# Reading a nanobody's interface with an RNase H domain

The target is an RNase H type-1 domain-containing protein from the Microgenomates group. Its site consists mainly of two helices that mix charged and hydrophobic side chains, with a strand alongside.

Target sequence: MPERGQVTTKPFTFRIHTDGGARGNPGPAAIGVIISGSGSQTNPGLQVRVRHSAFIGETTNNVAEYTAVREALYRFKEILSEKKLDPESVRVVFFLDSTLVVNQLNGTFKVKDPVLRELLFSIRTLEEGVGGISYTYVPRESNREADQLVNLALDKALYT

The binder is a nanobody (VHH) of 118 residues, numbered sequentially rather than by an antibody scheme.

Starting sequence: QVQLQESGGGLVQPGGSLRLSCIASGRTSDIYIMGWFRQVPGKERTFVSGIAWKLDSTYYVNSVKGRFTISRDRAKNTVYLQMNSLKPEDTAVYYCAAFTPGRVFNYWGQGTQVTVSS

The two are predicted to dock like this:
């Protein structure tokens, strides 16, 4: 039996899968982003499904991973504006297949690499005003669609 | 290709104010984040404040919160940093930076000197 008078509306939750990778470290690199969100009790008809990939030039695997998060956050905030969603009322769970990057994004590990620090500051700028953001590790097997987007972008850039 | 030009630096007494400006030119339609960094000689460049260009989302490092305000005028392709209650530890060269989609590295201005001393 639901508790009477204590119905708490859950915030709209987005799930974002990102992957970034290079062929070589450094080498040609690309990103893959999948943004999903579906209606809550307060927004039951709202559906969001976005797939994005891009070749990002020559860089390292870790730089590609951070770049994927930054691009995902920017697109996510564009979606919020387009859908007229208040960022303070929204939660985002990011899924990455890199434990190191997850711990750095959560602030558990210090970031010393200057390029990664610049990317991190851009990520922090984009995080502001969002009701909740968390970064979560998933095994590569649970990140296959984002990984496939990375490979498609690399294949297109290298063989076309 | 984005070119950035800072201005508004100078010498000011503690407690004073300065307003920095950064004008962007070139392919500015692609900019989605602009920010301010600062560098003391012999130390690494550090982040001060950032703004998401089209989204009006802002971020500040703790040491400047409440004293500094970042803003932008999209019609003039200009970002501003209003610096109030300046302290000697704010003395540095201030750099404007811009981030564009699909680029790993950002664009940098030439810097403007801010000196806070009696």
């Amino acid at each position: 039996m639901p508790e009477r008078g204590q119905v708490t509306t859950k915030p709209f939750t987005f799930r974002i899968h990102t992957d970034g990778g290079a062929r070589g470290n450094p080498g040609p690199a690309a990103i893959g982003v999948i943004i999903s969100g579906s209606g809550s009790q307060t927004n039951p008809g709202l559906q969001v499904r976005v797939r994005h990939s891009a070749f990002i030039g020559e860089t390292t695997n870790n730089v590609a991973e951070y770049t994927a998060v930054r691009e995902a956050l920017y697109r996510f905030k564009e979606i919020l504006s387009e859908k007229k969603l208040d960022p303070e009322s929204v939660r985002v769970v990011f899924f990455l297949d890199s434990t190191l990057v997850v711990n750095q994004l959560n602030g558990t590990f210090k970031v010393k690499d200057p390029v990664l620090r610049e990317l991190l500051f851009s990520i922090r700028t984009l995080e502001e005003g969002v009701g909740g953001i968390s970064y979560t590790y998933v095994p590569r097997e649970s990140n296959r669609e984002a990984d496939q987007l990375v490979n498609l972008a690399l294949d297109k850039a290298l063989y076309t | 290709q984005v070119q950035l030009q800072e201005s508004g630096g100078g010498l000011v007494q503690p407690g004073g104010s300065l307003r920095l400006s950064c004008i962007a030119s070139g392919r500015t339609s692609d900019i989605y984040i602009m920010g301010w960094f600062r560098q003391v000689p012999g130390k690494e460049r550090t982040f001060v404040s950032g703004i998401a260009w089209k989204l009006d989302s802002t971020y500040y490092v703790n040491s400047v919160k409440g004293r500094f305000t970042i803003s932008r005028d999209r019609a003039k392709n200009t970002v501003y940093l209003q610096m109030n209650s300046l302290k000697p530890e704010d003395t540095a060269v201030y750099y404007c930076a811009a981030f564009t989609p699909g680029r790993v590295f950002n664009y940098w201005g030439q810097g403007t000197q801010v000196t806070v001393s009696s």

All structures and binding effects here are computed, not measured, and may be mistaken. Each mutant is compared with the parent, the best design so far, and replacements always refer to the binder.

## L55F

Problem: What happens when this CDR2 leucine becomes aromatic?

Solution: Predicted binding is improved, and the mutant becomes the parent. L55 lies against target Y74 and K77, while F55 also reaches E78, probably because its ring covers more of the helix. Binder K54 gains a salt bridge to E78 and binder I33 meets target T125, although binder Y32 loses target R70.

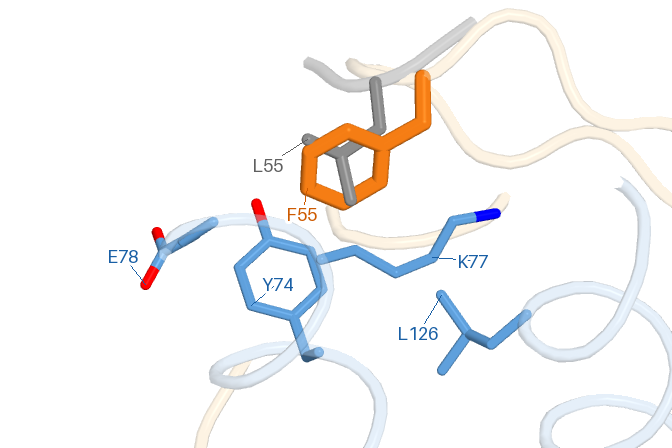
L55F beside target Y74, K77 and E78, with the old side chain gray, the new one orange and target residues blue. Throughout, dashed lines are the polar contacts of just the one model drawn; only those that persist from model to model count as bonds in the text.

## K54W+S57L

Problem: How does CDR2 respond to two hydrophobic replacements?

Solution: Predicted binding is greatly reduced, and no reliable bound arrangement emerges. Tryptophan cannot make K54's salt bridge to target E78. Leucine's side chain cannot make S57's hydrogen bonds to target K77 and the T125 backbone. Either loss could matter.

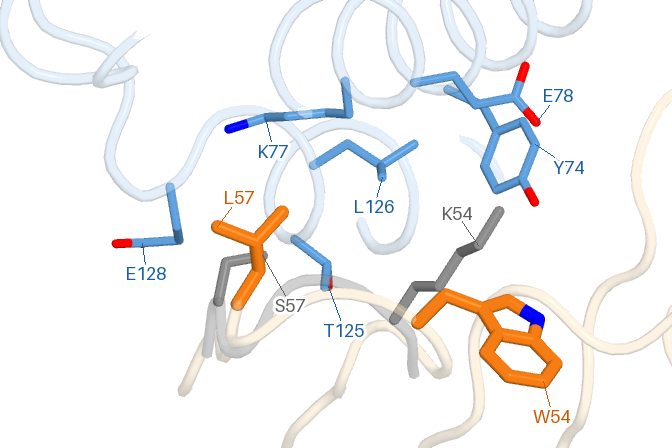
K54W+S57L with target Y74, K77, E78 and T125.

## F55L+N106D

Problem: What if leucine returns to CDR2 while CDR3 gains an acid?

Solution: The mutant is predicted to bind far more weakly. Position 55 loses target E78, and binder K54 loses its salt bridge. N106 only grazes target E118, but D106 puts a negative charge near it, so repulsion may compound the poorer packing.

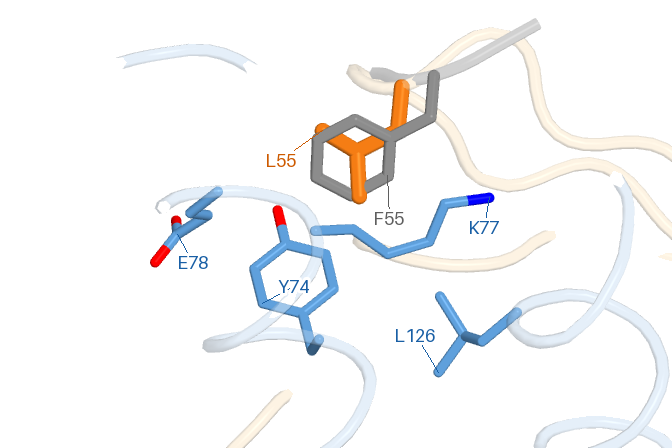
F55L, from this pair, with target Y74, K77 and E78.

## F55V+S57R

Problem: What follows from shrinking one CDR2 side chain and lengthening another?

Solution: Predicted binding falls sharply, with no dependable placement on the target. Valine is probably too short to span target Y74, K77 and E78 as F55 does. Arginine replaces the serine that hydrogen-bonds to K77 and may repel that lysine.

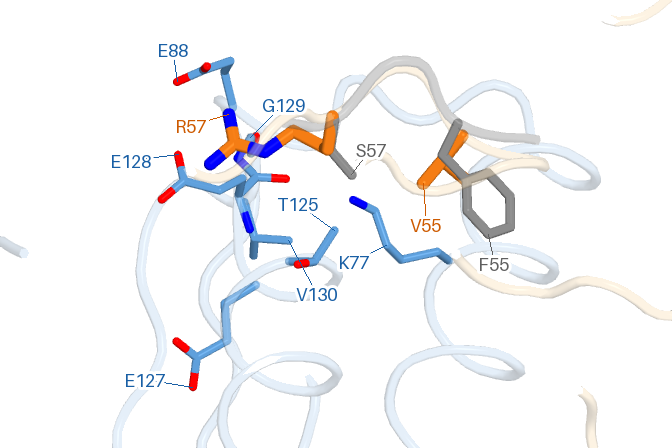
F55V+S57R laid onto the parent's pose, near target K77, T125 and E128.

## Y32E+P101S

Problem: How do an acid in CDR1 and a serine in CDR3 fare together?

Solution: This mutant is predicted to bind more tightly and becomes the parent. Y32 hydrogen-bonds to target E71 and rests against Y74. E32 keeps Y74 and forms a salt bridge with target R70, despite the like charge of nearby E71. Position 101 only brushes E71 before and after.

Elsewhere, binder K54 meets Y74, binder S57 hydrogen-bonds to the target E128 backbone, and the binder T100 backbone bonds to R70. Neither replacement can take sole credit.

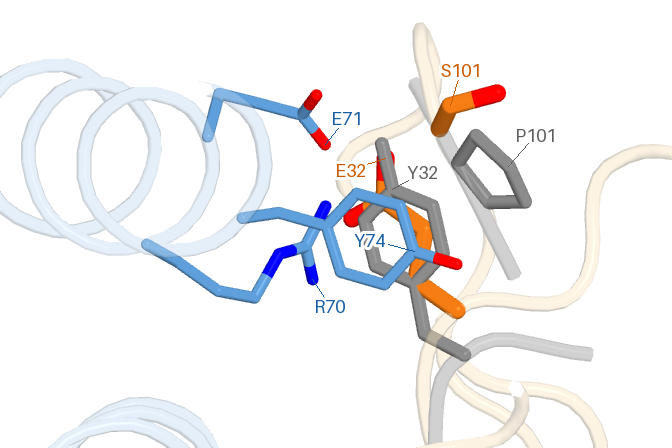
Y32E+P101S with target R70, E71 and Y74.

## F55H+G102A

Problem: What does a polar ring in CDR2 do alongside an added methyl group in CDR3?

Solution: Predicted binding is much reduced. H55 keeps phenylalanine's partners, and the A102 backbone gains a hydrogen bond to target E71, which G102 hardly touches. Binder K54 loses target Y74. These contacts do not explain so large a drop, though histidine may cover the helix less favorably.

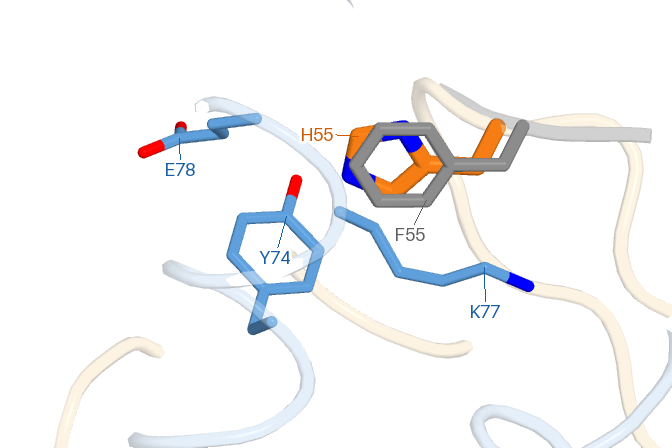
F55H, from this pair, with target Y74, K77 and E78.

## F99R+G102N

Problem: What happens when CDR3 takes an arginine and an asparagine?

Solution: Far weaker binding is predicted, and the complex cannot be modelled with confidence. F99 lies against target E118 and S122, where arginine may be a poor substitute for a hydrophobic ring. Asparagine could also strain the loop or crowd the space beside target E71.

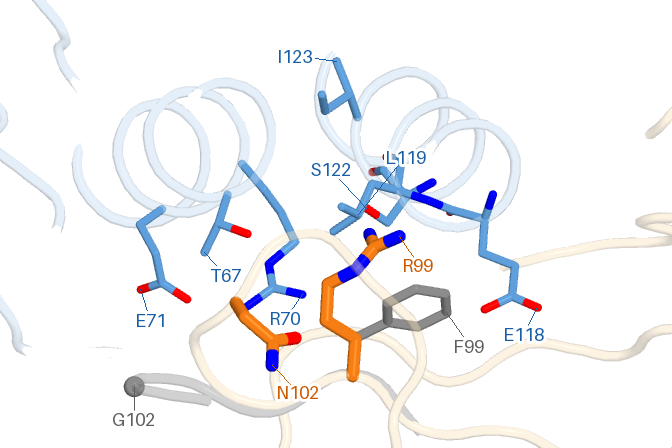
F99R+G102N laid onto the parent's pose, near target E71, E118 and S122.

## I33T

Problem: What is the effect of a hydroxyl group at this CDR1 position?

Solution: Predicted binding is essentially unchanged, so the parent stays. I33 touches target R70, S122 and L126. T33 keeps L126 and hydrogen-bonds to S122, apparently offsetting the lost packing.

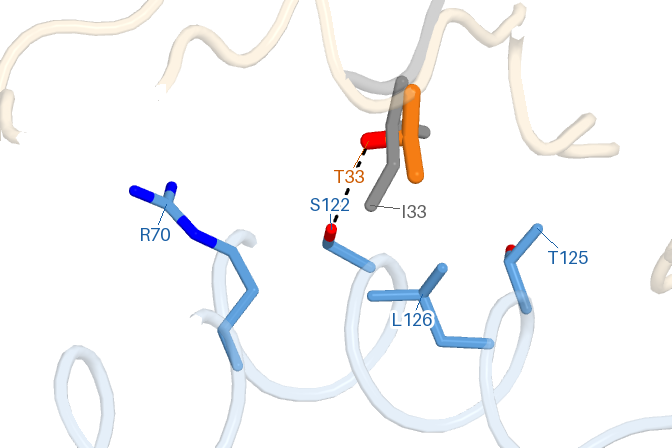
I33T with target R70, S122 and L126.

## T100V+F105Y

Problem: What if CDR3 loses one hydroxyl and gains another?

Solution: Predicted binding is improved, giving a new parent. F105 only skims target E58, whereas Y105 settles against target V115. V100 lacks the backbone hydrogen bond that T100 makes to target R70. The new packing is a plausible cause, but the replacements are not tested separately.

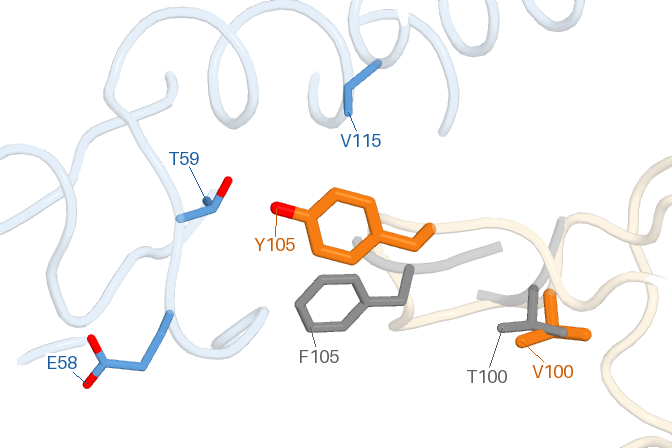
T100V+F105Y with target E58, T59 and V115.

## S57Y

Problem: How does tyrosine compare with serine at this CDR2 position?

Solution: The mutant is predicted to bind much more weakly. Y57 presses against target K77 and E128, but serine's hydrogen bonds to K77 and the E128 backbone disappear. This spot seems to need a polar group on a short side chain.

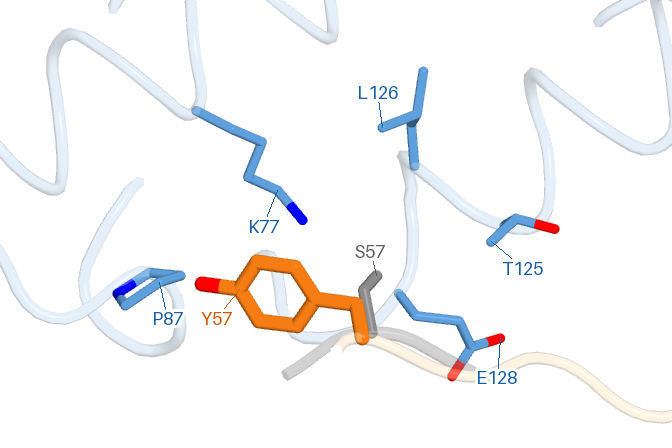
S57Y with target K77, T125 and E128.

## I51V+F99R

Problem: What results when arginine in CDR3 accompanies a trimmed CDR2 isoleucine?

Solution: Predicted binding is greatly reduced, and no convincing complex forms. I51 scarcely reaches target T125, whereas F99 lies against target E118 and S122. Both F99R mutants lose a reliable pose, which casts suspicion on arginine without isolating it.

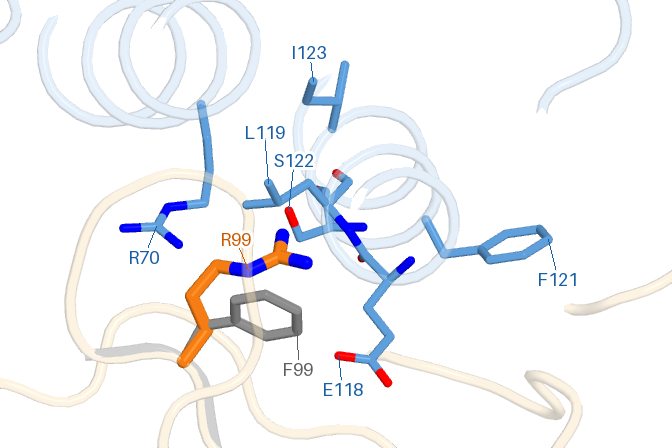
F99R, from this pair, laid onto the parent's pose near target E118, F121 and S122.

## G50A+F55H

Problem: How does histidine fare with an alanine elsewhere in CDR2?

Solution: The prediction is for far weaker binding. A50 meets target T125 more fully than glycine does, and H55 keeps target Y74, K77 and E78. However, binder K54 loses its salt bridge to E78. Histidine is again a suspect, though each of its mutants also replaces a glycine.

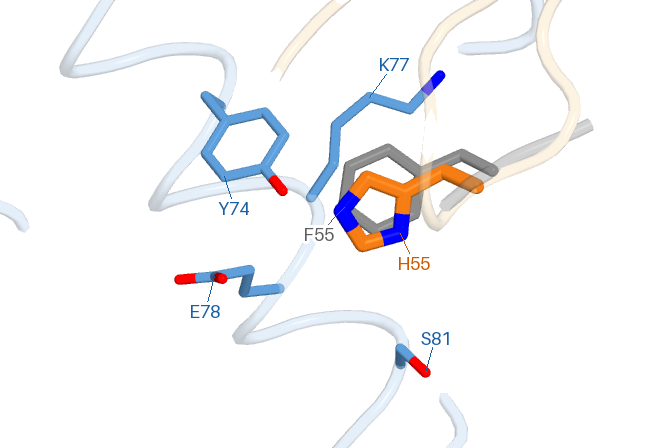
F55H, from this pair, with target Y74, K77 and E78.

## E32Y+I33V

Problem: What happens when CDR1 regains tyrosine beside a smaller neighbor?

Solution: Predicted binding is reduced. Y32 exchanges the salt bridge to target R70 for a hydrogen bond to target E71. V33 shifts from target S122 to T125 while keeping L126, and binder Y59 loses target F121. Tyrosine may fit less well here, though valine could contribute.

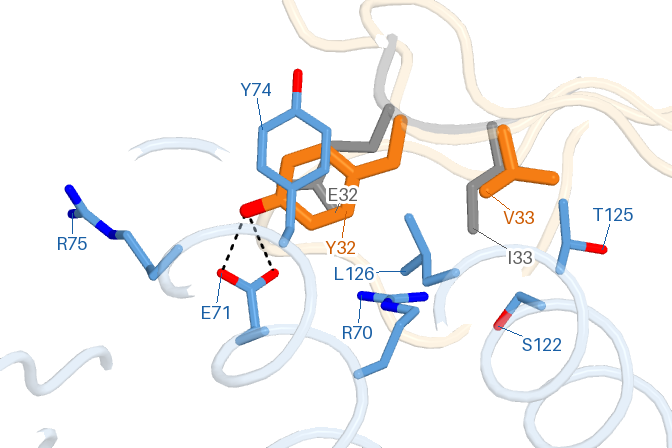
E32Y+I33V with target R70, E71, S122 and T125.

## F55D

Problem: What does an acid do in place of the CDR2 phenylalanine?

Solution: Predicted binding drops steeply, leaving no trustworthy pose. Aspartate might pair with target K77, but it gives up the ring against target Y74 and brings negative charge toward target E78. Hydrophobic coverage appears to matter more.

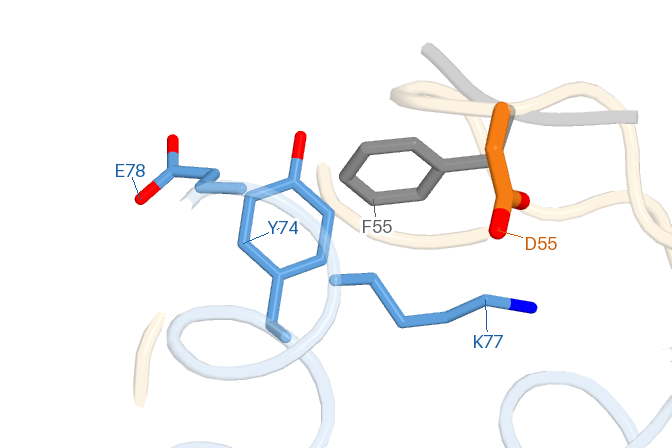
F55D laid onto the parent's pose, near target Y74, K77 and E78.

## I33V+S57D

Problem: How does valine in CDR1 combine with aspartate in CDR2?

Solution: Predicted binding is about the same, and the parent is retained. V33 keeps target S122 and L126 and adds T125. D57 trades serine's hydrogen bonds for a salt bridge to target K77 and packing against E128, consistent with a preference for short polar side chains. Binder V100 and S101 gain hydrogen bonds to target R70 and E71, respectively.

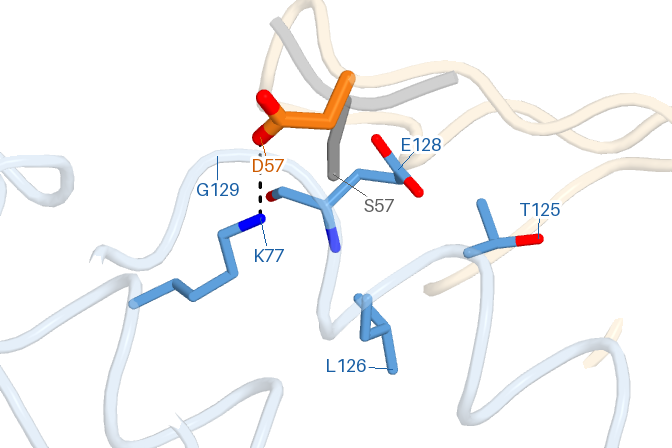
S57D, from this pair, with target K77, T125 and E128.

## I31S

Problem: What follows when this CDR1 isoleucine becomes small and polar?

Solution: The mutant is predicted to bind more weakly. I31 only grazes target Y74, and S31 has no lasting target contact. Binder I33 and F55 gain packing, while binder S57 loses its hydrogen bond to the target E128 backbone. The direct contacts explain little, so I31 may help shape the loop.

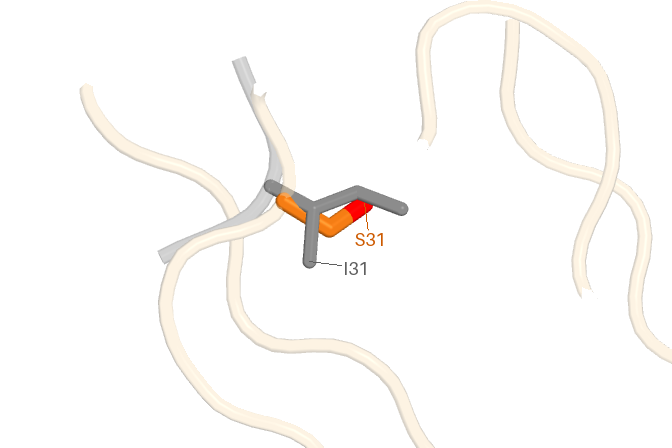
I31S, with no target residue close enough to be drawn.

## E32T+I33N

Problem: What do two neutral polar residues do in CDR1?

Solution: Predicted binding is roughly unchanged, so neither is kept. T32 retains target Y74, shedding both the R70 salt bridge and the like-charge encounter with E71. N33 gives up target L126 but hydrogen-bonds to S122. Binder K54 and S101 gain hydrogen bonds to Y74 and E71, respectively. The R70 salt bridge therefore appears dispensable in this setting.

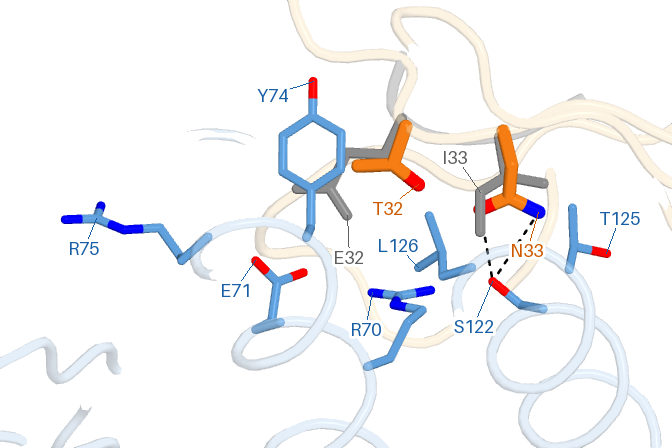
E32T+I33N with target R70, E71, Y74 and S122.

## The final design

The best design carries Y32E+L55F+T100V+P101S+F105Y. It is predicted to bind far more tightly than the starting nanobody, with a confidently modelled interface.

Final sequence: QVQLQESGGGLVQPGGSLRLSCIASGRTSDIEIMGWFRQVPGKERTFVSGIAWKFDSTYYVNSVKGRFTISRDRAKNTVYLQMNSLKPEDTAVYYCAAFVSGRVYNYWGQGTQVTVSS

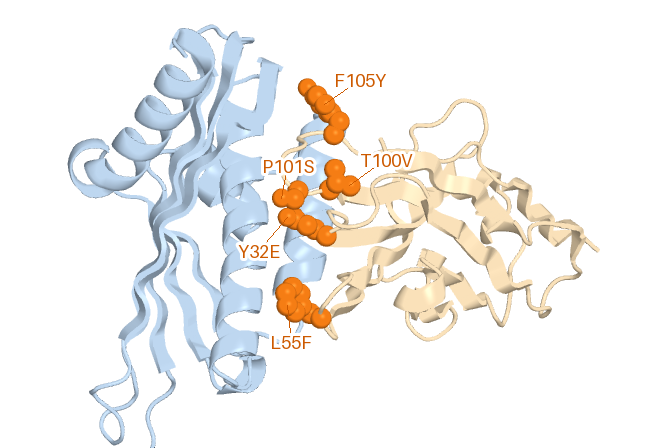
The final complex, with the target pale blue, the binder pale orange and side chains that differ from the start as orange spheres.

## What this target wants

The predictions favor a hydrophobic aromatic ring at binder position 55, covering target Y74, K77 and E78, beside a lysine at 54 that pairs with E78. Position 57 suits a short polar residue that engages K77. In CDR1, they favor keeping I31 and placing glutamate, or possibly threonine, at 32, while 33 accepts modest side chains of either polarity.

In CDR3, the favored arrangement sets F99 against target E118 and S122, V104 against target I56, T59 and V63, and Y105 against target V115. Binder F37, E44, F47, Y59 and W108 complete the interface along the target's R117 to E128 stretch, though none is varied here.

The clearest things to avoid are aspartate at 55 and tyrosine at 57. Paired replacements also caution against other small or polar residues at 55, other bulky ones at 57, arginine at 99, an acid at 106, and replacing G50 or G102.